The target was a DUF1659 domain-containing protein from a Bacillota bacterium.

Target sequence: MPVTKVALDSRLQVRYQTGVNEQGDPVYSTRNLGSVRADSDDQSLWTVAAVIAGLQQLPVAEVRRVDYAVLTETP

Starting antibody Fv (heavy chain HC and light chain LC, each numbered sequentially; residues without a chain label are the target's): VH: EVQLQQSGPELVKPGASVKMSCKASGYTFTFFFMHWVKQKPGQGLEWIGYIFVLFDATKYNEKFKGKATLTSDKSSSTAYMELSSLASEDSAVYYCARGWLLSTFDYWGQGTLVTVSA VL: NIMMTQSPSSLAVSAGEKVTMSCKSSQSLTDDDADDADLAWYQQKPGQSPKLLIYWASTRFSGVPDRFTGSGSGTDFTLTISSVQAEDLAVYYCHQSFFGDTFGGGTKLEIK

The predicted pose of the binder on its target:
């Protein structure tokens, strides 16, 4: 049974430190920046995240790209 | 101060096209998304699409693919939306809105009224 | 598409009363790893453009009075106005940005 992969929108996220716990370890939060096209290149998404994080003065530890897809039967 | 100034109302015939503008001031135009939103008279809001000006990267609501075309001019800090093949259901106010945090619309233009009449 | 359902469609209250309104999504607006939902609330007064009130479900935008409170997670979200004032006459829209962008149908608030 052949199947087709249909890409959905990707999500762009940043992870940043919000504090420290009782043991002195960093505590992180993940913020969703929003939905982007699945065919966006990684360098462009990095630049978008950097611009947004810079405008918000976020101490970014990580930029994430989350890709989604649906698998369906080929007719 | 951030301002989005939209072009004036349009009265057009079915089948025609219209291109409206949204001039941005008070911020770095290329660092933000510009979104477009439709509101038919007395009705709710419907998202059309966005353009990220730095890369001219666009994304459309599937309902508006082939209907709306989003462009920008960095030198004049102006975003544009063209609507093609106009029909009565396209009569609405069209807003531009700045995307803070990508899809958080913190500043809105005053709207452009499009009326499609035979 | 993520569907957004707002209720009630309209309500009327006296000034000073507490108001709550509901917004429900057809699927979760929060990733497993993310702390906040991709849910915003907008206020549109008669004859005006919409204005941002709340983003990330519960974060108040700058300059928004503290009588406006957003809450909820997953698929169920609430906007609360703790003591309604005359200038709060508006239609309130929720908006999701998890997959694409979808507005709810709006809740019209009237002051008796």
């Amino acid at each position: 049974m052949p199947v087709t992969k249909v890409a959905l929108d990707s999500r762009l996220q940043v992870r940043y430190q919000t504090g420290v716990n009782e043991q002195g370890d960093p505590v992180y939060s993940t913020r969703n920046l929003g939905s982007v096209r699945a065919d966006s290149d990684d360098q462009s998404l990095w630049t978008v995240a950097a611009v947004i994080a810079g405008l918000q003065q976020l101490p970014v530890a990580e930029v994430r790209r989350v890709d989604y897809a649906v698998l369906t039967e080929t007719p | 101060e951030v301002q989005l100034q939209q072009s004036g109302p349009e009265l057009v015939k079915p089948g025609a096209s219209v291109k409206m503008s949204c001039k941005a001031s008070g911020y770095t135009f290329t660092f933000f998304f510009m979104h477009w939103v439709k509101q038919k008279p007395g009705q709710g809001l419907e998202w059309i699409g966005y353009i990220f000006v730095l890369f001219d990267a666009t994304k459309y609501n599937e309902k508006f693919k082939g209907k709306a075309t989003l462009t920008s001019d960095k030198s004049s800090s102006t975003a544009y939306m063209e609507l093609s093949s106009l029909a009565s259901e396209d009569s609405a106010v069209y807003y531009c809105a700045r995307g803070w945090l990508l899809s958080t619309f913190d500043y809105w233009g005053q709207g452009t009224l499009v009326t499609v009449s035979a | 598409n993520i569907m957004m359902t707002q209720s009630p469609s309209s309500l009327a209250v006296s000034a000073g009363e507490k108001v709550t309104m509901s917004c429900k999504s057809s699927q979760s607006l929060t990733d497993d790893d993310a702390d906040d939902a991709d849910l915003a609330w907008y206020q549109q007064k008669p004859g005006q453009s919409p204005k941002l009130l709340i983003y990330w479900a519960s974060t108040r935008f700058s300059g928004v009075p503290d009588r406006f409170t957003g809450s909820g997670s997953g698929t169920d979200f609430t906007l609360t106005i703790s003591s309604v004032q005359a200038e709060d006459l508006a239609v309130y829209y929720c908006h999701q940005s998890f997959f694409g962008d979808t507005f709810g149908g709006g809740t019209k608030l009237e002051i008796k």

Every structure here, and every gain, loss or tie, was computed rather than measured.

## Round 1

The first swaps were HC L54V + LC D31Q. HC Leu54 grazed target Thr47, while LC Asp31 formed a salt bridge with Arg11 and hydrogen bonds with Gln13 and Tyr68. With these swaps, the binder was predicted to grip far worse than the reference (the best design so far, here the start). No reliable pose emerged. Losing the charge facing Arg11 was a plausible cause.

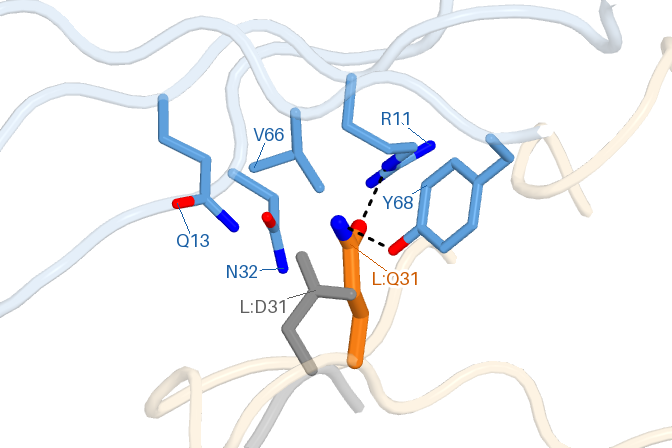
LC D31Q near target Arg11, Gln13 and Tyr68, with the old side chain gray, the new one orange and target residues blue. Each close-up shows one of several predicted models, with close polar atoms joined by dashes; a bond that most other predictions lack is treated as absent in the text.

## Round 2

In HC L54H + LC D33N + LC F98I, HC Leu54 was replaced again. LC Asp33 had paired with Arg64, and LC Phe98 had lain against Arg11, also bonding to it through the backbone. Once these were made, the modelled grip was far looser, and the binder could not be placed confidently. Losing a charge or a ring beside these arginines could have been responsible.

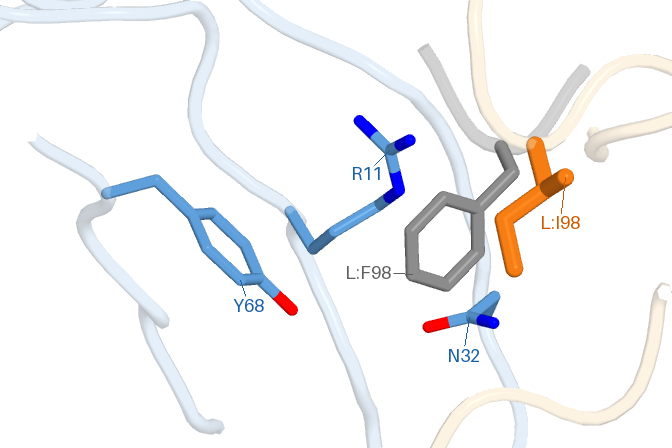
LC F98I near target Arg11, Asn32 and Tyr68.

## Round 3

HC F33I + HC L101M changed residues resting on the target's helical Val48 and Gln56, respectively. The pair was likely a setback. HC Ile33 made no lasting contact, and HC Met101 met Leu33. Although HC Phe55 gained Val48 and HC Leu102 gained Ile52, the shorter isoleucine apparently lacked the ring's reach.

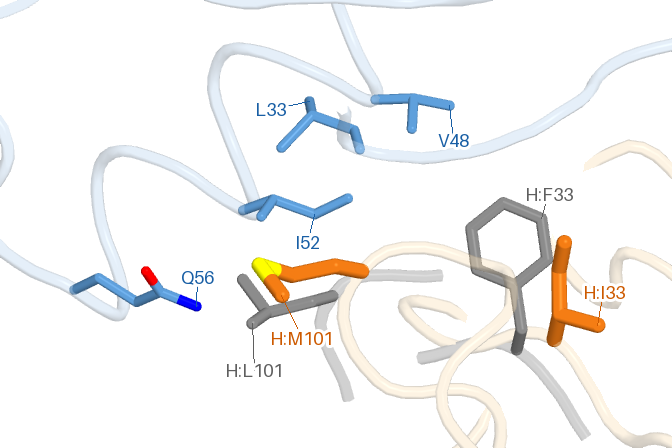
HC F33I + HC L101M near target Leu33, Val48, Ile52 and Gln56.

## Round 4

HC F33V + LC F98L replaced the rings against Val48 and Arg11. This appeared severely detrimental to predicted binding. Without a dependable pose, the cause could only be inferred: smaller aliphatic groups may have covered these surfaces poorly.

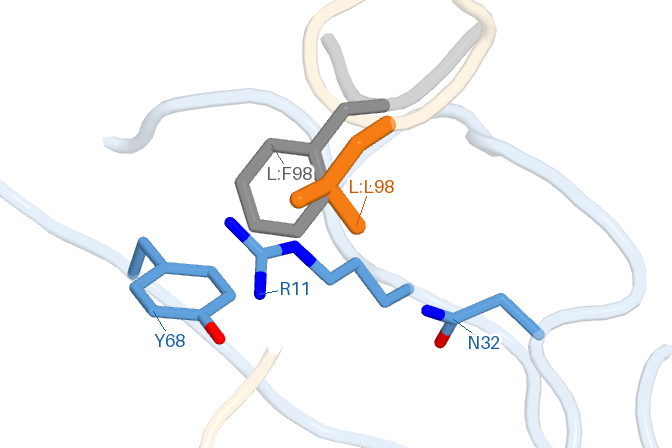
LC F98L near target Arg11, Asn32 and Tyr68.

## Round 5

Next came HC F31Y + LC D35E + LC D38V. HC Phe31 had touched Val51, LC Asp35 had hydrogen-bonded to Ser29 and Thr30, and LC Asp38 had contacted Asn32 and paired with Arg11. With these swaps, the predicted grip was worse.

HC Tyr31 kept Val51, and LC Glu35 kept only some of the aspartate's contacts. LC Val38 still met Asn32 but could not form the salt bridge, perhaps the main cost. LC Phe99 also left Asp9.

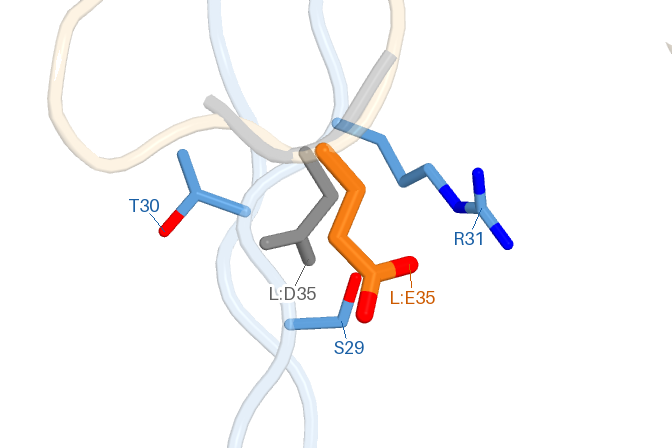
LC D35E near target Ser29, Thr30 and Arg31.

## Round 6

HC F33L + HC W100Y + LC F99N altered the rings on Val48, on Gln56, and on Asp9 and Tyr68, respectively. The resulting binder was expected to hold far more loosely than the reference. Its placement was uncertain, but shrinking several aromatic side chains together probably removed too much packing surface.

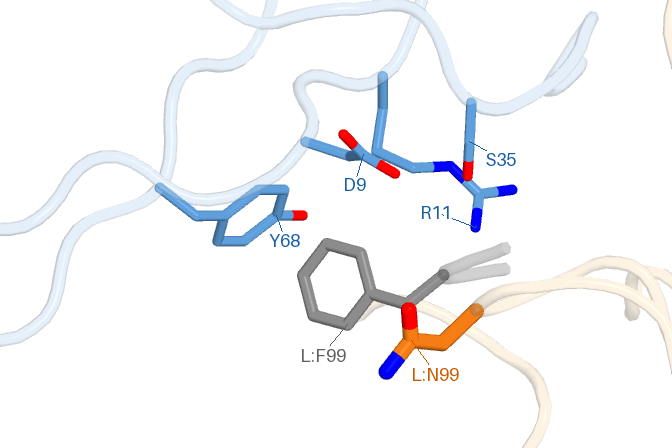
LC F99N near target Asp9, Arg11, Ser35 and Tyr68.

## Round 7

HC Y50L + LC D35Y + LC F98L followed. HC Tyr50 had brushed Ser35, Val36 and Arg37, LC Asp35 had bonded to Ser29 and Thr30, and LC Phe98 had covered Arg11. The set was likely a major setback. No trustworthy pose was available to explain it, though losing LC Phe98 was again a suspect.

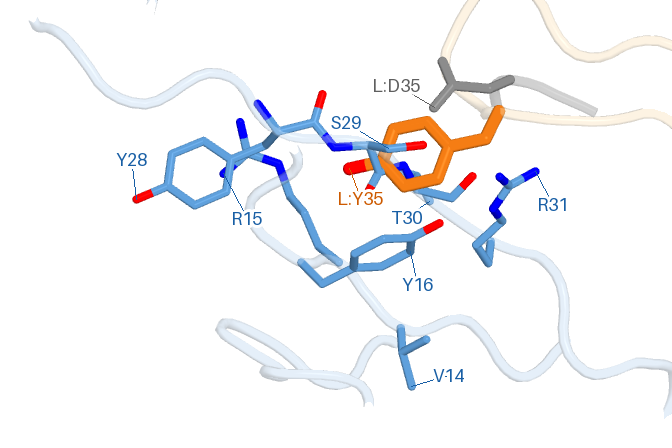
LC D35Y, laid onto the earlier design's pose, near target Ser29, Thr30 and Arg31.

## Round 8

HC F52R + LC D35G replaced a ring on Val48 and the aspartate at Ser29 and Thr30. The pair appeared very harmful to predicted binding and gave no credible pose. Arginine may have brought charge onto a nonpolar patch, while glycine offered no side chain for hydrogen bonding.

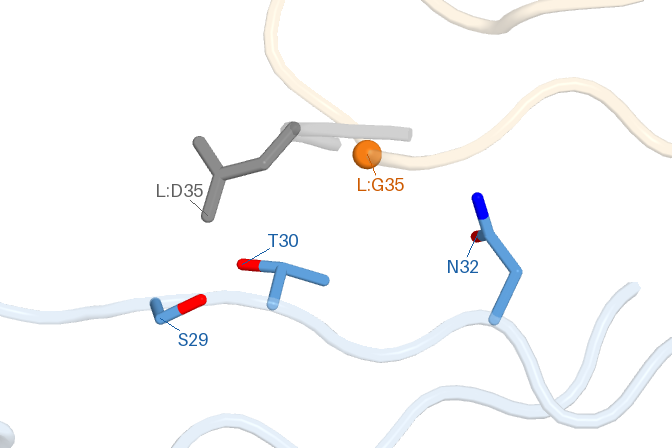
LC D35G near target Ser29, Thr30 and Asn32.

## Round 9

In HC F31N + HC F55L, the old rings had touched Val51 and the Ser44/Thr47 patch, respectively. With these swaps, the binder was predicted to grip better, and it became the reference.

Both smaller side chains kept their partners. HC Phe52 gained Val51, HC Lys59 gained Val36, and HC Tyr50 bonded to the Ser35 backbone, although LC Trp56 lost its bond to Asn32. Less bulk may have let the HC settle more snugly.

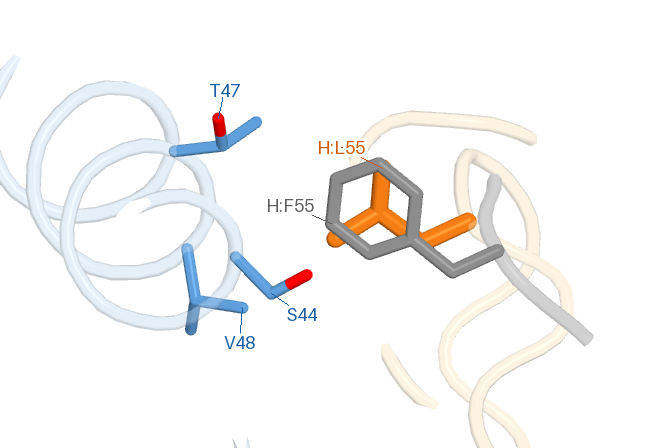
HC F55L near target Ser44, Thr47 and Val48.

## Round 10

HC L101N + LC A37V changed a leucine on Gln56 and an alanine with no stable target contact. Once they were made, the computed grip was looser than the reference's. HC Asn101 met Ile52, and LC Val37 stayed unengaged. Despite gains nearby, HC Tyr50 lost its bond to Ser35 and LC Asp38 left Asn32. A polar amide may have suited the nonpolar Ile52 poorly.

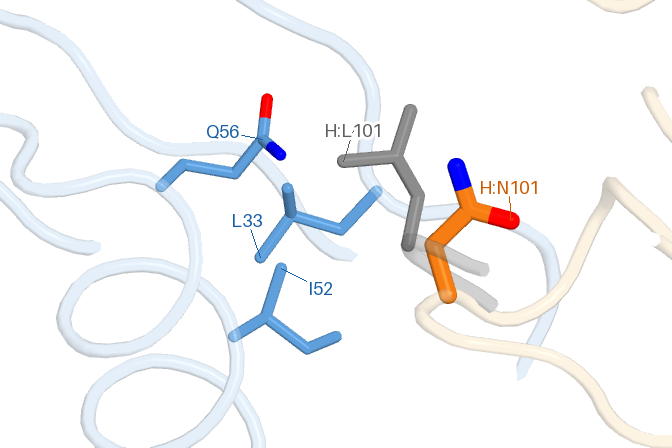
HC L101N near target Leu33, Ile52 and Gln56.

## Round 11

The swaps were HC K59E + HC L102R + LC D33L. HC Lys59 had paired with Asp9, HC Leu102 had rested on Leu33 and Gly34, and LC Asp33 had paired with Arg64. Together they were likely a large step backward.

HC Glu59 put negative charge beside Asp9, and LC Leu33 traded its salt bridge for contact with Val66. HC Arg102 bonded to Ser35 but abandoned target Leu33. Repulsion and lost pairing probably outweighed the new bonds.

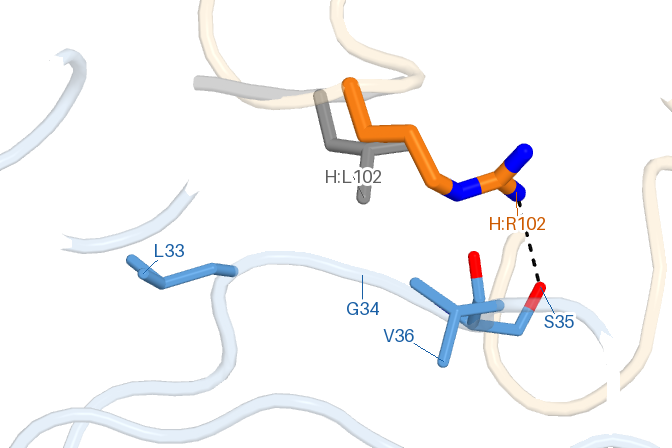
HC L102R near target Leu33, Gly34, Ser35 and Val36.

## Round 12

HC A57D + HC G99A + HC L102I changed two residues lacking persistent contacts and the leucine on Leu33 and Gly34. The combination appeared beneficial to predicted binding and became the reference.

HC Asp57 formed a salt bridge with Arg37, which the HC Thr58 backbone also bonded. HC Ile102 extended its packing to Leu12, Ser35 and Val48 and made a backbone bond with Leu33, while HC Ala99 stayed unengaged. Both charge pairing and fuller packing plausibly helped, though neither was tested alone.

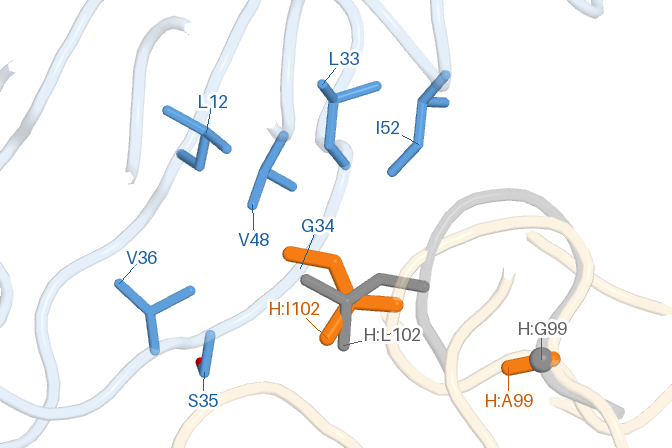
HC L102I + HC G99A near target Leu12, Leu33, Gly34 and Val48.

## Round 13

Before HC Y50S + LC D33E + LC F99W, HC Tyr50 skimmed Ser35 through Arg37, LC Asp33 bonded to Thr30 and Arg64, and LC Phe99 covered Leu8, Asp9 and Tyr68. With the swaps, the predicted grip was about the same, so the reference stood.

HC Ser50 lost touch, but LC Glu33 kept the salt bridge, and LC Trp99 kept the packing while bonding to the Asp9 backbone. Preserving charge and aromatic character probably sufficed.

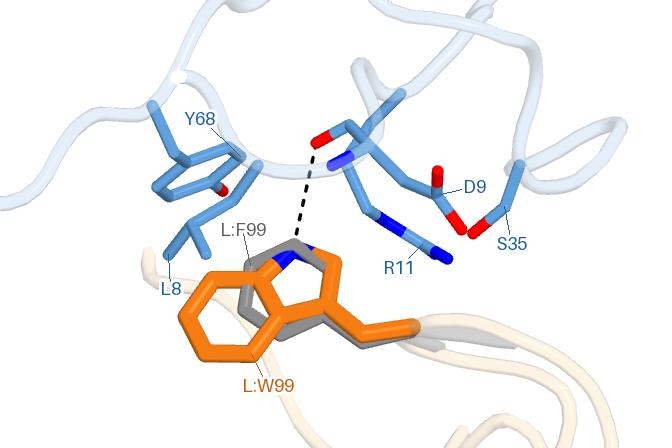
LC F99W near target Leu8, Asp9 and Tyr68.

## Round 14

HC W100L + HC L101G shrank residues that sat on Gln56 and, in this reference, Leu33. The variant was expected to hold about as tightly as the reference, which was retained. Both replacements only grazed the target, while HC Ile102 exchanged Leu12 and Val48 for Ile52, and HC Phe52 regained Val51. Repacking may have compensated for the lost bulk.

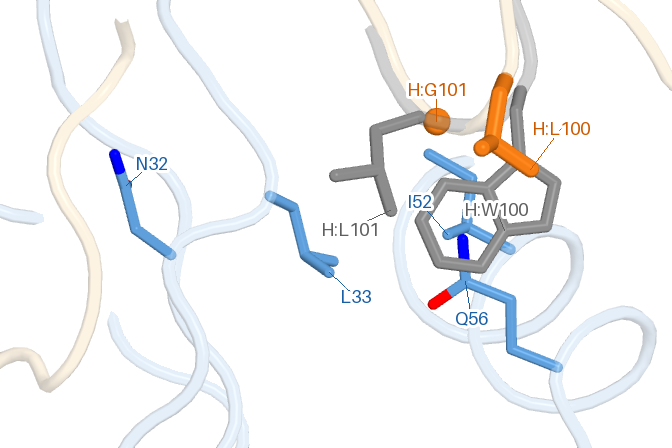
HC W100L + HC L101G near target Leu33, Ile52 and Gln56.

## Round 15

In HC L54Y + LC D38W + LC F99I, the old residues had, respectively, brushed Thr47 and Val51, paired with Arg11, and covered Leu8, Asp9 and Tyr68. The set was likely a setback.

HC Tyr54 packed on Thr47 and Val51. LC Trp38 lay against Arg11, Asn32 and Gly34 without a salt bridge, LC Ile99 made only glancing contact, and LC Ser97 lost its backbone bonds. Added packing apparently could not replace the charge and ring.

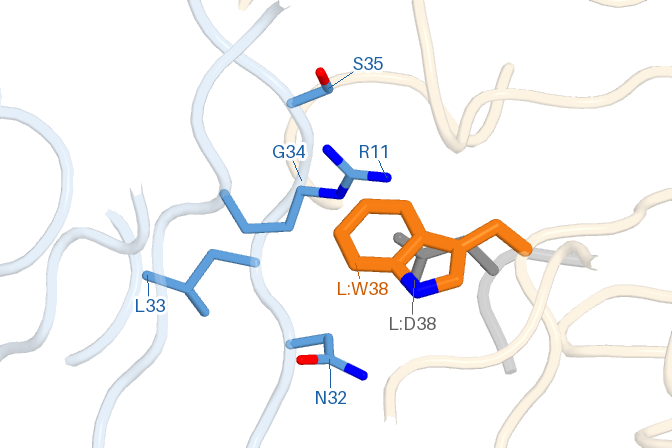
LC D38W near target Arg11, Asn32 and Gly34.

## Round 16

HC K59T + LC S97N + LC G100K came next. HC Lys59 had paired with Asp9 and touched Arg37. The LC Ser97 backbone had bonded to Arg11 and Ser35, and that of LC Gly100 to Asp9. The swaps appeared inconsequential for predicted binding and were not kept.

HC Thr59 hydrogen-bonded to Arg37, and LC Asn97 retained Arg11. LC Lys100 took over the Asp9 salt bridge, suggesting that either chain could supply the positive charge.

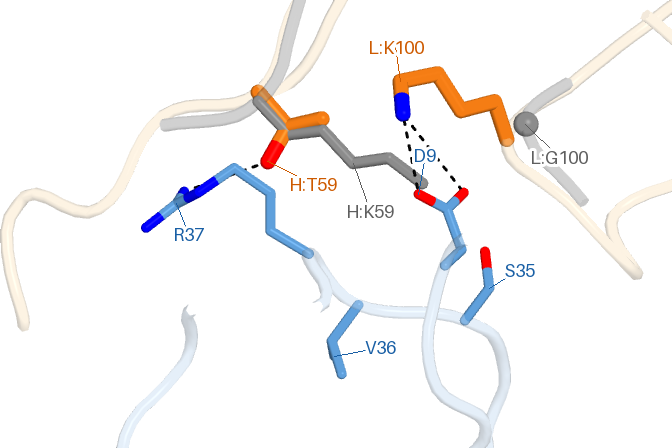
HC K59T + LC G100K near target Asp9, Ser35 and Arg37.

## Round 17

HC V53P + HC T104I changed residues with no sustained target contact. With them, the binder was predicted to grip better, and it became the reference.

Neither new residue engaged the target. LC Asp31 gained a bond to Asn32, while HC Ile102 left Val48, LC Asp33 lost Thr30, and LC Asp36 lost its Arg31 salt bridge. These contacts did not explain the gain; a change in loop shape or stiffness was one possibility.

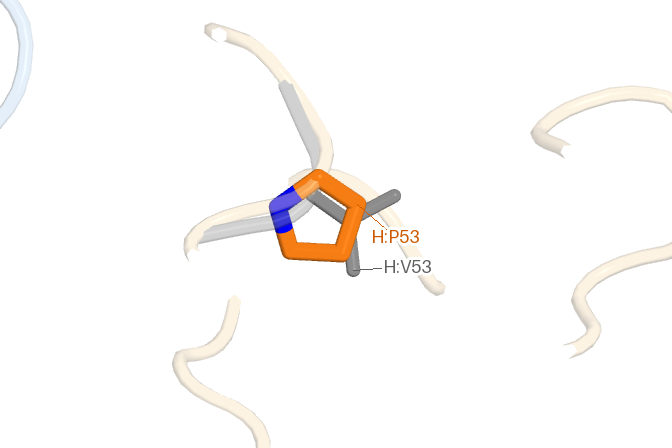
HC V53P, with no target residue close enough to be drawn.

## What the predictions favored

The best design carried HC F31N + HC V53P + HC F55L + HC A57D + HC G99A + HC L102I + HC T104I, with the LC unchanged. It was predicted to bind far better than the start, with a confidently modelled interface.

Final sequence: VH: EVQLQQSGPELVKPGASVKMSCKASGYTFTNFFMHWVKQKPGQGLEWIGYIFPLLDDTKYNEKFKGKATLTSDKSSSTAYMELSSLASEDSAVYYCARAWLISIFDYWGQGTLVTVSA VL: NIMMTQSPSSLAVSAGEKVTMSCKSSQSLTDDDADDADLAWYQQKPGQSPKLLIYWASTRFSGVPDRFTGSGSGTDFTLTISSVQAEDLAVYYCHQSFFGDTFGGGTKLEIK

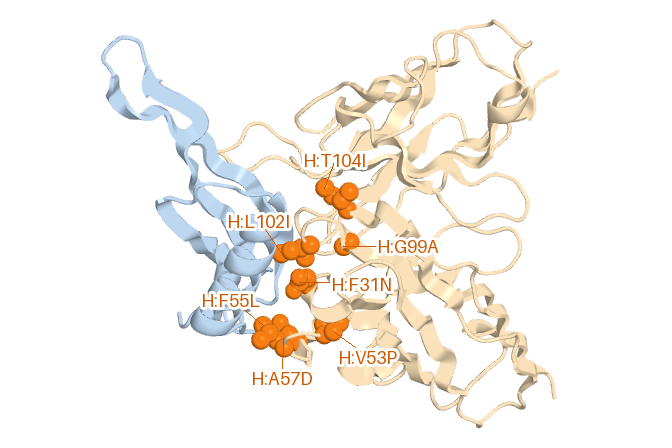
The whole final complex, with the target pale blue, the binder pale orange and side chains differing from the start as orange spheres.

Because swaps always came in groups, individual preferences remained inferences. The predictions favored complementary charges on the target's strands and loops: LC Asp31 and LC Asp38 for Arg11, an acid at LC 33 for Arg64, HC Asp57 for Arg37, and a lysine at HC 59 or LC 100 for Asp9. They also favored LC Phe98 against Arg11 and an aromatic ring at LC 99 over Leu8 and Tyr68, with backbone bonds from that loop.

On the nonpolar surface, they favored HC Phe33 and HC Phe52 at Val48, and HC Ile102 at Leu12 and Leu33. Smaller residues served at HC 31 and 55, and bulk at HC 100 and 101 seemed dispensable.

The changes to avoid, by these predictions, were neutralizing the LC acids, placing an acid beside Asp9, putting arginine at HC 52 or 102, and replacing the rings at HC 33, LC 98 or LC 99 with nonaromatic side chains.